Student: The target is Metacaspase-9-like from Gossypium hirsutum: MATECKKRAVLVGCNYPNTINELSGCVNDVKAMREMIVSRFGFDSENVELLTDEPESTYKPTRANIMAELKKMVVAAKEGDVLLFHFSGHGIVHRIDPHQPPNEGEAIVPCDLNPIFDVDLGQLIQQLPSGSSFTMISDSCHSGGLIDKSKEQIGPHSTLKGYSTTC
The starting nanobody is: EVQLVESGGGLVQPGGSLRLSCTTSTSDLVFFRFGWYRQAPGKQRELVASINVRGNTKYADSMKGRFTISRDNARNTVFLEMNNLTTEDTAVYYCNARRTIRNSDPPDYWGQGTQVTVSS

Structure prediction before any mutation:
Amino acid sequence: MATECKKRAVLVGCNYPNTINELSGCVNDVKAMREMIVSRFGFDSENVELLTDEPESTYKPTRANIMAELKKMVVAAKEGDVLLFHFSGHGIVHRIDPHQPPNEGEAIVPCDLNPIFDVDLGQLIQQLPSGSSFTMISDSCHSGGLIDKSKEQIGPHSTLKGYSTTC
Amino acid sequence: EVQLVESGGGLVQPGGSLRLSCTTSTSDLVFFRFGWYRQAPGKQRELVASINVRGNTKYADSMKGRFTISRDNARNTVFLEMNNLTTEDTAVYYCNARRTIRNSDPPDYWGQGTQVTVSS
């Protein structure tokens, strides 16, 4: 147990169907990511959670549900584990405390339009054991637009790098 | 396209209070930062207060402690509470909105303004 690494992932795709914020391709991007990490990167499918806002989905990627899955993944983490969070959907930038630098931060926007801020994720990640790695990939797919490139790697042993795609 | 409609202006005596409202035509306020600006006759438009997507606020020095900006995303409304008004606060007040979407340079949206007149 102490020497065996586990690979865990939370993959979230939000297209915001039937809204003014609708995107295309974000759900497909995370499904493609799931196929890749399970087939080629040694993730056990039982340790990969996929949340999409497809109409038929019974477990939607709301802020609450995403945070619950991330907390579950972080709590289960052991030294040497590799954790991946992939969000495909809308992102926003915001000014942090105007009296404290840095003055700018980022957030992702779940399907219920309740943002998850980078500081919220940072507080959660502080619970990780030493020697585990946490990689976040955040992108957006928009018909006729360029995909937003952003990535964040936390922990001393990151093995999966961020990437960008064009939708 | 986003439309902004200000309301709540009017005539008030020195020392009085007013609450301005800005109603938006869209329901996705989570993507927007908002500001209140004002313009007195013959002067340049100046920032009064701003509020970002997280709720952090900024005020011009002369308004500090007297004015409060707030937002209610569920009701598509931004507010400016103005207390201890003086004749120097007489101006047209404008609501401003701008999207904060990553990797974009979105336009500013402006309301038509609401007149605030402080006079004894």
């Amino acid at each position: 147990m102490a020497t065996e690494c586990k690979k865990r992932a939370v993959l979230v795709g939000c297209n915001y169907p039937n809204t003014i914020n609708e995107l295309s391709g974000c759900v497909n991007d995370v499904k493609a990511m799931r196929e890749m990490i399970v087939s080629r990167f040694g993730f056990d499918s039982e340790n990969v959670e996929l949340l999409t806002d497809e109409p038929e989905s019974t477990y939607k990627p709301t802020r609450a549900n995403i945070m619950a899955e991330l907390k579950k993944m972080v709590v289960a983490a052991k030294e040497g584990d590799v954790l991946l969070f992939h969000f495909s959907g809308h992102g926003i930038v915001h000014r942090i405390d105007p009296h404290q630098p840095p003055n700018e931060g980022e957030a992702i926007v779940p399907c219920d339009l309740n943002p998850i801020f980078d500081v919220d994720l940072g507080q959660l990640i502080q619970q990780l054991p030493s020697g585990s790695s946490f990689t976040m990939i955040s992108d957006s797919c928009h018909s006729g637009g360029l995909i937003d490139k952003s990535k964040e790697q936390i922990g001393p042993h990151s093995t999966l790098k961020g990437y960008s795609t064009t939708c | 396209e986003v439309q902004l409609v200000e309301s709540g202006g009017g005539l008030v005596q020195p020392g009085g209070s007013l609450r301005l409202s800005c109603t938006t035509s869209t329901s996705d306020l989570v993507f927007f930062r908002f500001g209140w600006y004002r313009q007195a006759p013959g002067k340049q438009r100046e920032l009064v207060a701003s509020i970002n997507v997280r709720g952090n606020t900024k005020y011009a020095d002369s308004m500090k402690g007297r004015f409060t900006i707030s937002r209610d995303n569920a009701r598509n409304t931004v507010f400016l509470e103005m207390n201890n008004l003086t004749t120097e606060d007489t101006a047209v007040y404008y609501c401003n909105a701008r999207r904060t979407i990553r990797n974009s340079d979105p336009p500013d949206y402006w309301g038509q303004g609401t007149q605030v007149t402080v006079s004894s």

Tutor: All structures and binding effects discussed here are computed predictions, not measurements.

Student: Numbering sequentially along each chain, what does K58→I/R102→K do to the nanobody?

Tutor: Predicted affinity rises, and both edits stay. In CDR2, K58 has no steady contact, whereas I58 lies against the target's I96, a natural hydrophobic partner. In CDR3, K102 keeps the arginine's salt bridge to target E106 and its packing on G91 and V93, adding packing on I92 and E106. Either edit could be responsible.

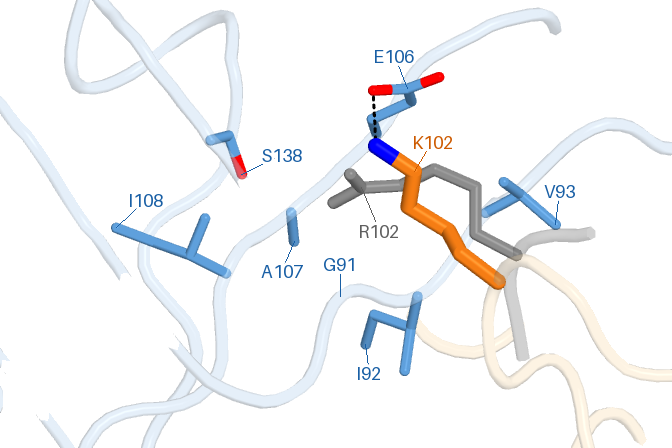
R102→K near target G91, I92, V93 and E106, with the old side chain gray, the new one orange and target residues blue. In every panel, a dashed line is a polar contact in that particular model; the text goes by what most predictions agree on, which may be fewer bonds.

Student: And T100→I, also in CDR3?

Tutor: This mutant is expected to be a stronger binder and becomes the best design so far. Both residues form a backbone hydrogen bond with target V93, but the packing shifts from V93 to I92. A nonpolar side chain probably suits this hydrophobic strand better.

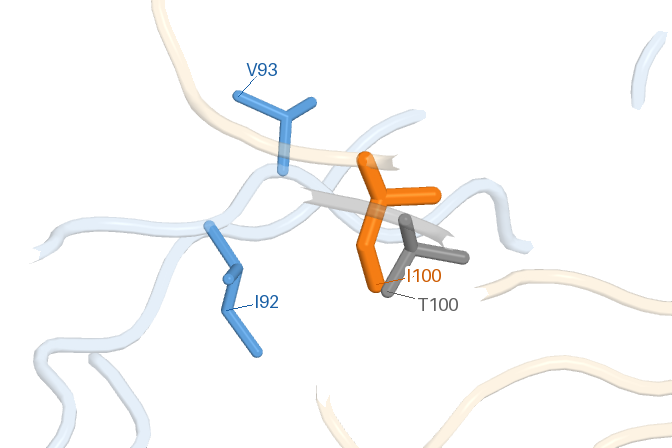
T100→I beside target I92 and V93.

Student: What about I101→Q/K102→I?

Tutor: Predicted affinity falls, so neither is kept. Q101 gains a hydrogen bond to target H90, where isoleucine only grazed the strand. I102 retains the backbone bond to target G91 and packs well, but cannot form the salt bridge with E106. That lost charge pairing is a plausible cause, though the edits are not separated.

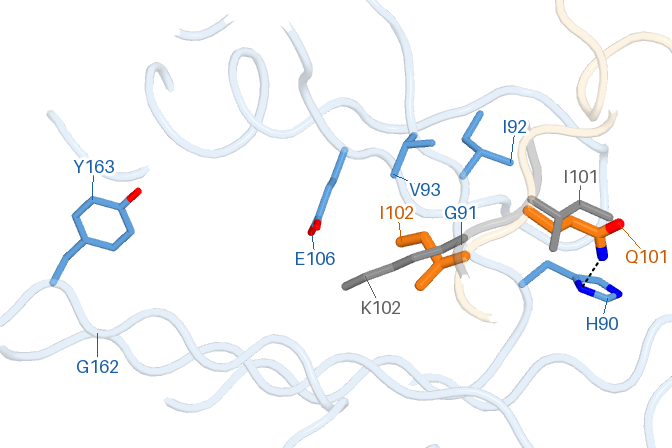
I101→Q/K102→I with target H90, G91, I92, V93 and E106.

Student: How does R54→Y in CDR2 fare?

Tutor: It is expected to be a far weaker binder and is dropped. R54 rests against target H94 and F117. A rigid ring may not fit where the flexible arginine does, but the mutant has no reliable modelled placement to inspect.

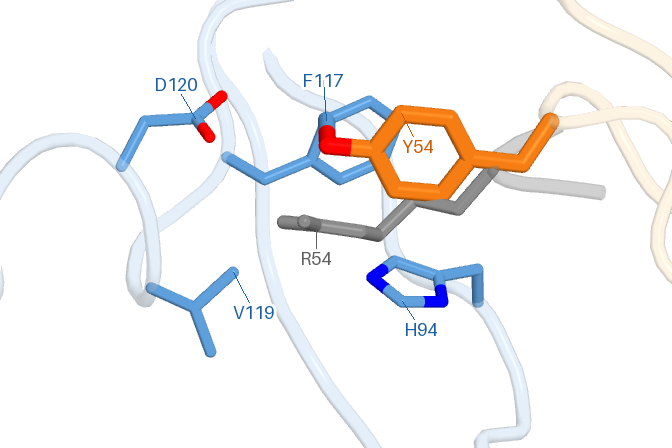
R54→Y near target H94, F117, V119 and D120.

Student: What happens with F31→V/N103→D?

Tutor: Predicted affinity falls sharply, and both are discarded. In CDR1, F31 fits among target N21, H90, I92, V109 and L113, while N103 in CDR3 only brushes target D148. Valine could leave a cavity, and aspartate could repel D148. With the mutant's position on the target uncertain, both remain guesses.

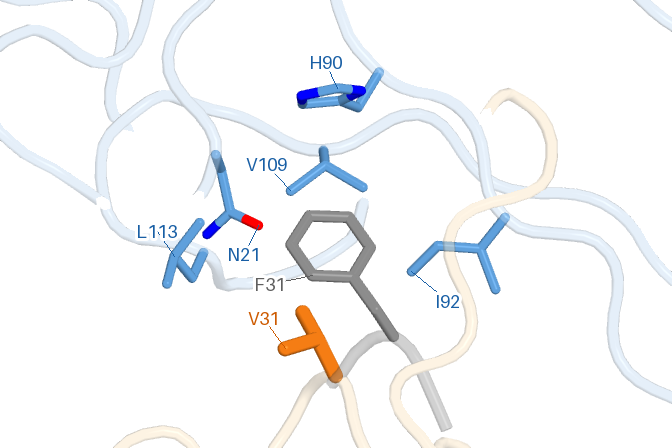
F31→V among target N21, H90, I92, V109 and L113.

Student: And D28→E/V53→I?

Tutor: The expected result is a stronger binder, so both carry forward. In CDR1, E28 keeps the hydrogen bond to target N21, adds one to the I20 backbone and packs against T19 and L113, presumably through its longer reach. In CDR2, I53 keeps target H94 but loses I92 and F117. The contacts point toward E28, without isolating it.

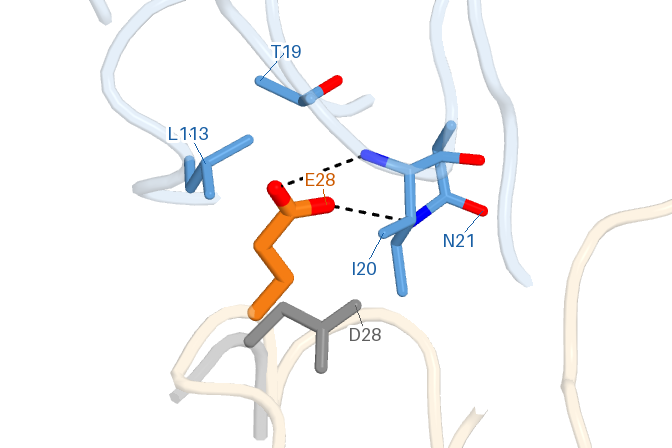
D28→E with target T19, I20, N21 and L113.

Student: What does N56→E/R99→T do?

Tutor: Predicted affinity rises, making this the best design so far. E56 in CDR2 only skims target I96 and Q100, and T99 in CDR3 gives up the arginine's hydrogen bond to target N21. Elsewhere, E28 now packs against target I20, and I53 trades H94 for F117. These contacts do not clearly explain the gain.

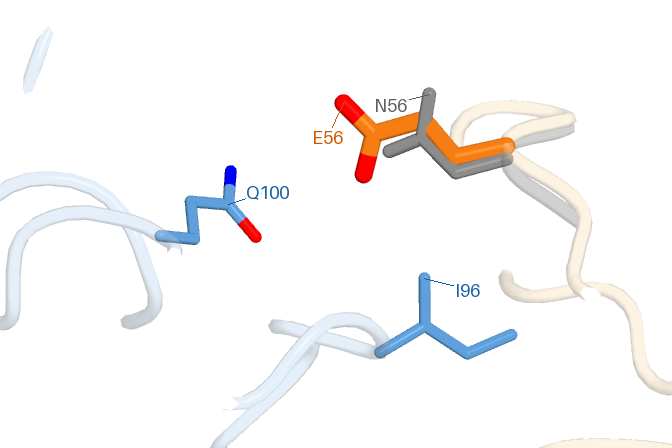
N56→E near target I96 and Q100.

Student: Suppose we restore two starting residues, with I100→T/K102→R?

Tutor: That is expected to be a weaker binder, so I100 and K102 remain. T100 keeps its backbone bond but loses packing against target I92, V93 and H94. R102 preserves the E106 salt bridge and adds a hydrogen bond to target S138, yet packs less widely. The result fits the earlier gain from isoleucine alone, though arginine may contribute.

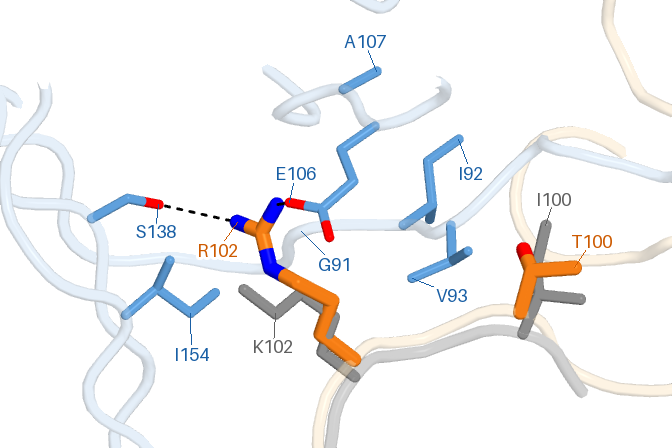
I100→T/K102→R with target G91, I92, V93, E106 and S138.

Student: What about N103→G alone?

Tutor: Predicted affinity is essentially unchanged, and the edit is not adopted. Neither residue holds a steady contact with the target, so this side chain seems dispensable.

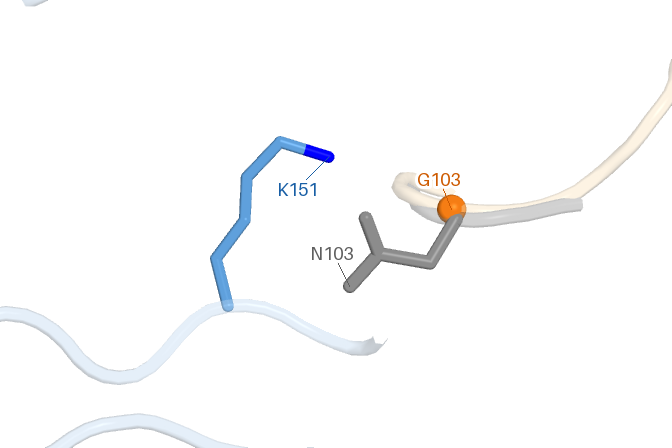
N103→G with target K151.

Student: And R33→Y in CDR1?

Tutor: Predicted affinity falls, so R33 stays. Arginine lies against target I96, whereas tyrosine meets H94, R95 and P98 and hydrogen bonds to the R95 backbone. However, binder V30 loses target V109, I100 loses V93, and N52 switches its backbone partner from H94 to R95. The ring may gain its contacts by unsettling others.

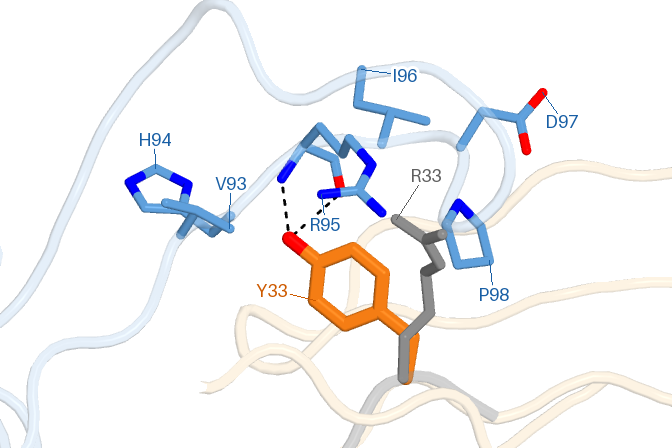
R33→Y beside the target stretch from V93 to P98.

Student: How does V30→F/N52→Q turn out?

Tutor: A much weaker binder is expected, and neither edit is kept. F30 in CDR1 adds target L113 to the valine's partners, V109 and P115. In CDR2, Q52 loses the asparagine's hydrogen bond to the target H94 backbone and hardly reaches R95. Binder R33 and R54 also lose packing. Either larger side chain could be disturbing the fit.

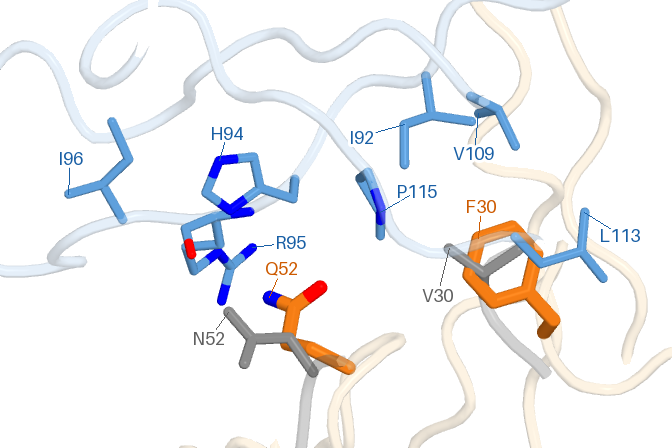
V30→F/N52→Q with target H94, R95, V109, L113 and P115.

Student: What about P107→I in CDR3?

Tutor: Predicted affinity rises, and I107 joins the best design so far. Neither residue contacts the target steadily, while binder E28 loses target T19 and I101 loses H90. Replacing proline might ease the loop's shape, but the contacts offer no explanation.

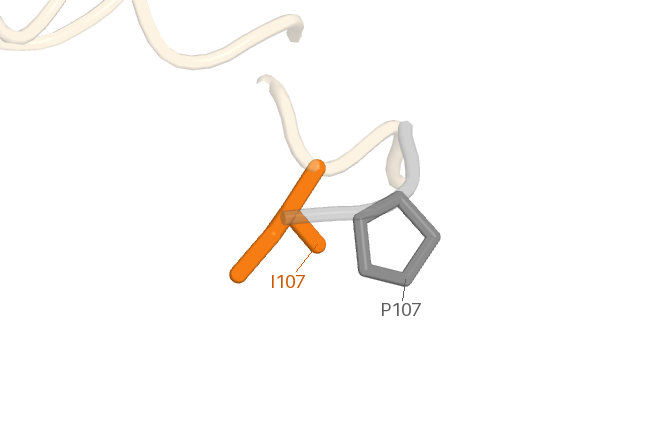
P107→I, with no target residue close enough to be drawn.

Student: And V30→F/I51→A?

Tutor: Predicted affinity falls steeply, so both are left out. F30 reaches target L113 and keeps P115 but loses V109. Position 51 in CDR2 only grazes target I96 either way, though alanine might weaken the nanobody's own packing. Both mutants with F30 fare badly, which casts suspicion on its bulk, but it never appears alone.

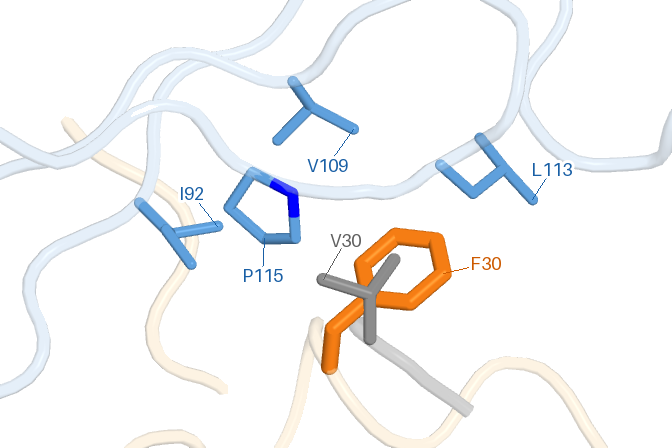
V30→F near target I92, V109, L113 and P115.

Student: What does I100→V/N103→G give?

Tutor: Expected binding stays about level, and the best design so far stands. V100 keeps the backbone bond to target V93 and packing on I92, while giving up packing on V93 and H94. G103 again has no steady partner. Since that edit is neutral alone, valine appears an adequate substitute at 100.

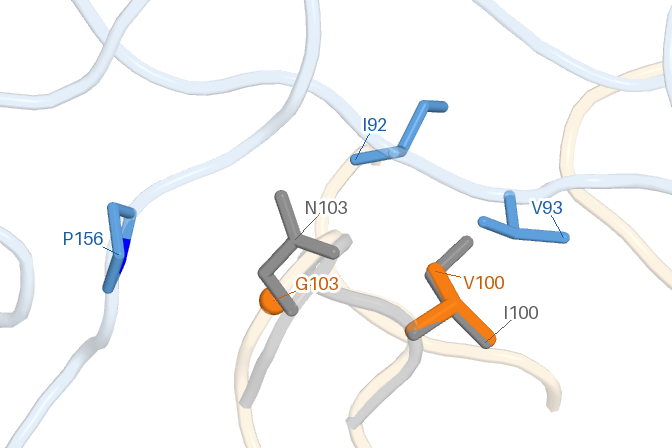
I100→V/N103→G with target I92, V93 and P156, the old binder laid onto the new pose.

Student: And R54→Q/I100→L?

Tutor: This mutant is expected to bind more weakly and is set aside. Q54 keeps target F117 but loses H94. L100 retains the backbone bond to target V93 yet loses the packing against I92, V93 and H94. Shape may matter as well as hydrophobicity, although either edit could account for the decline.

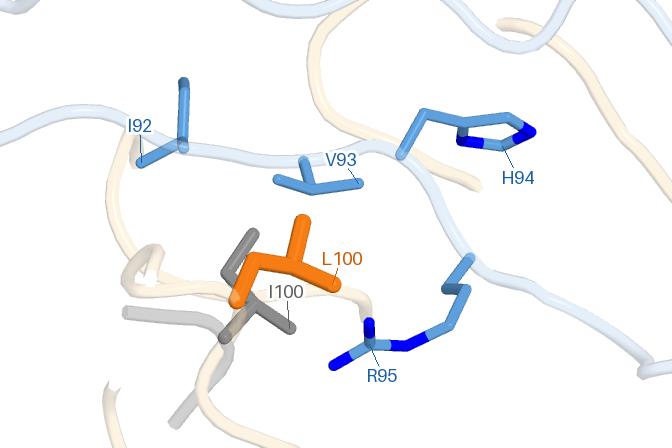
I100→L beside target I92, V93, H94 and R95.

Student: What happens with N52→D/E56→S?

Tutor: Predicted affinity hardly moves, so neither is retained. D52 hydrogen bonds to the backbone of target R95 instead of H94, and S56 also engages R95. Meanwhile binder R33 comes close to that like charge, and positions 33, 52 and 58 lose their packing on target I96. Gains and losses seem to cancel.

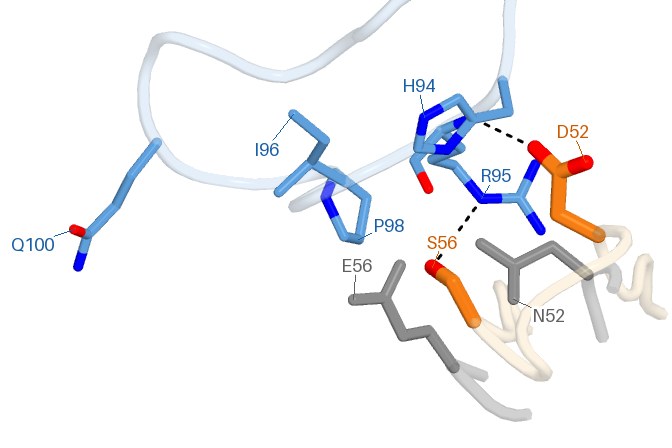
N52→D/E56→S with target H94, R95, I96, P98 and Q100.

Student: Which design is best overall?

Tutor: The one carrying D28→E/V53→I/N56→E/K58→I/R99→T/T100→I/R102→K/P107→I. It is expected to be a far stronger binder than the start, with a confidently modelled interface.

Its sequence is: EVQLVESGGGLVQPGGSLRLSCTTSTSELVFFRFGWYRQAPGKQRELVASINIRGETIYADSMKGRFTISRDNARNTVFLEMNNLTTEDTAVYYCNARTIIKNSDPIDYWGQGTQVTVSS

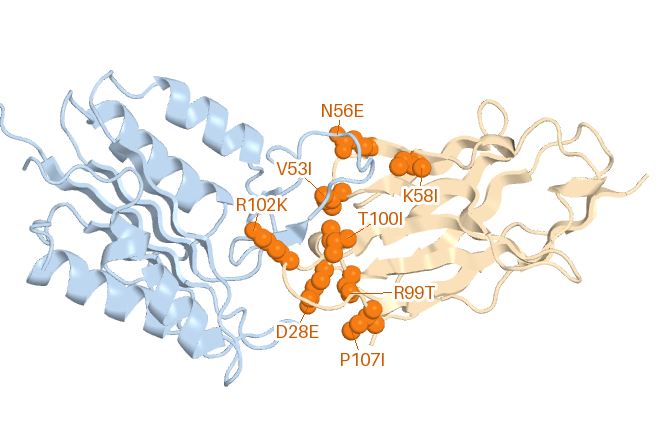
The whole final complex, with the target pale blue, the binder pale orange and side chains that differ from the start as orange spheres.

Student: So what does this target want from a binder?

Tutor: The predictions favor a CDR3 that pairs its backbone with the target's G91–V93 strand, with isoleucine or valine at binder position 100 and lysine at 102 facing target E106. In CDR1, they favor E28 reaching target N21, a compact V30 by P115, and aromatic F31 among H90, I92, V109 and L113. Binder R33, N52 and I58 cover target I96, while I53 and R54 meet F117. Isoleucine is favored over proline at binder position 107, for unclear reasons.

The predictions argue against tyrosine at binder positions 33 and 54, and against threonine at 100. Less certainly, since these edits come paired, they disfavor enlarging 30 or 52, shrinking 31, leucine at 100 and removing the positive charge at 102.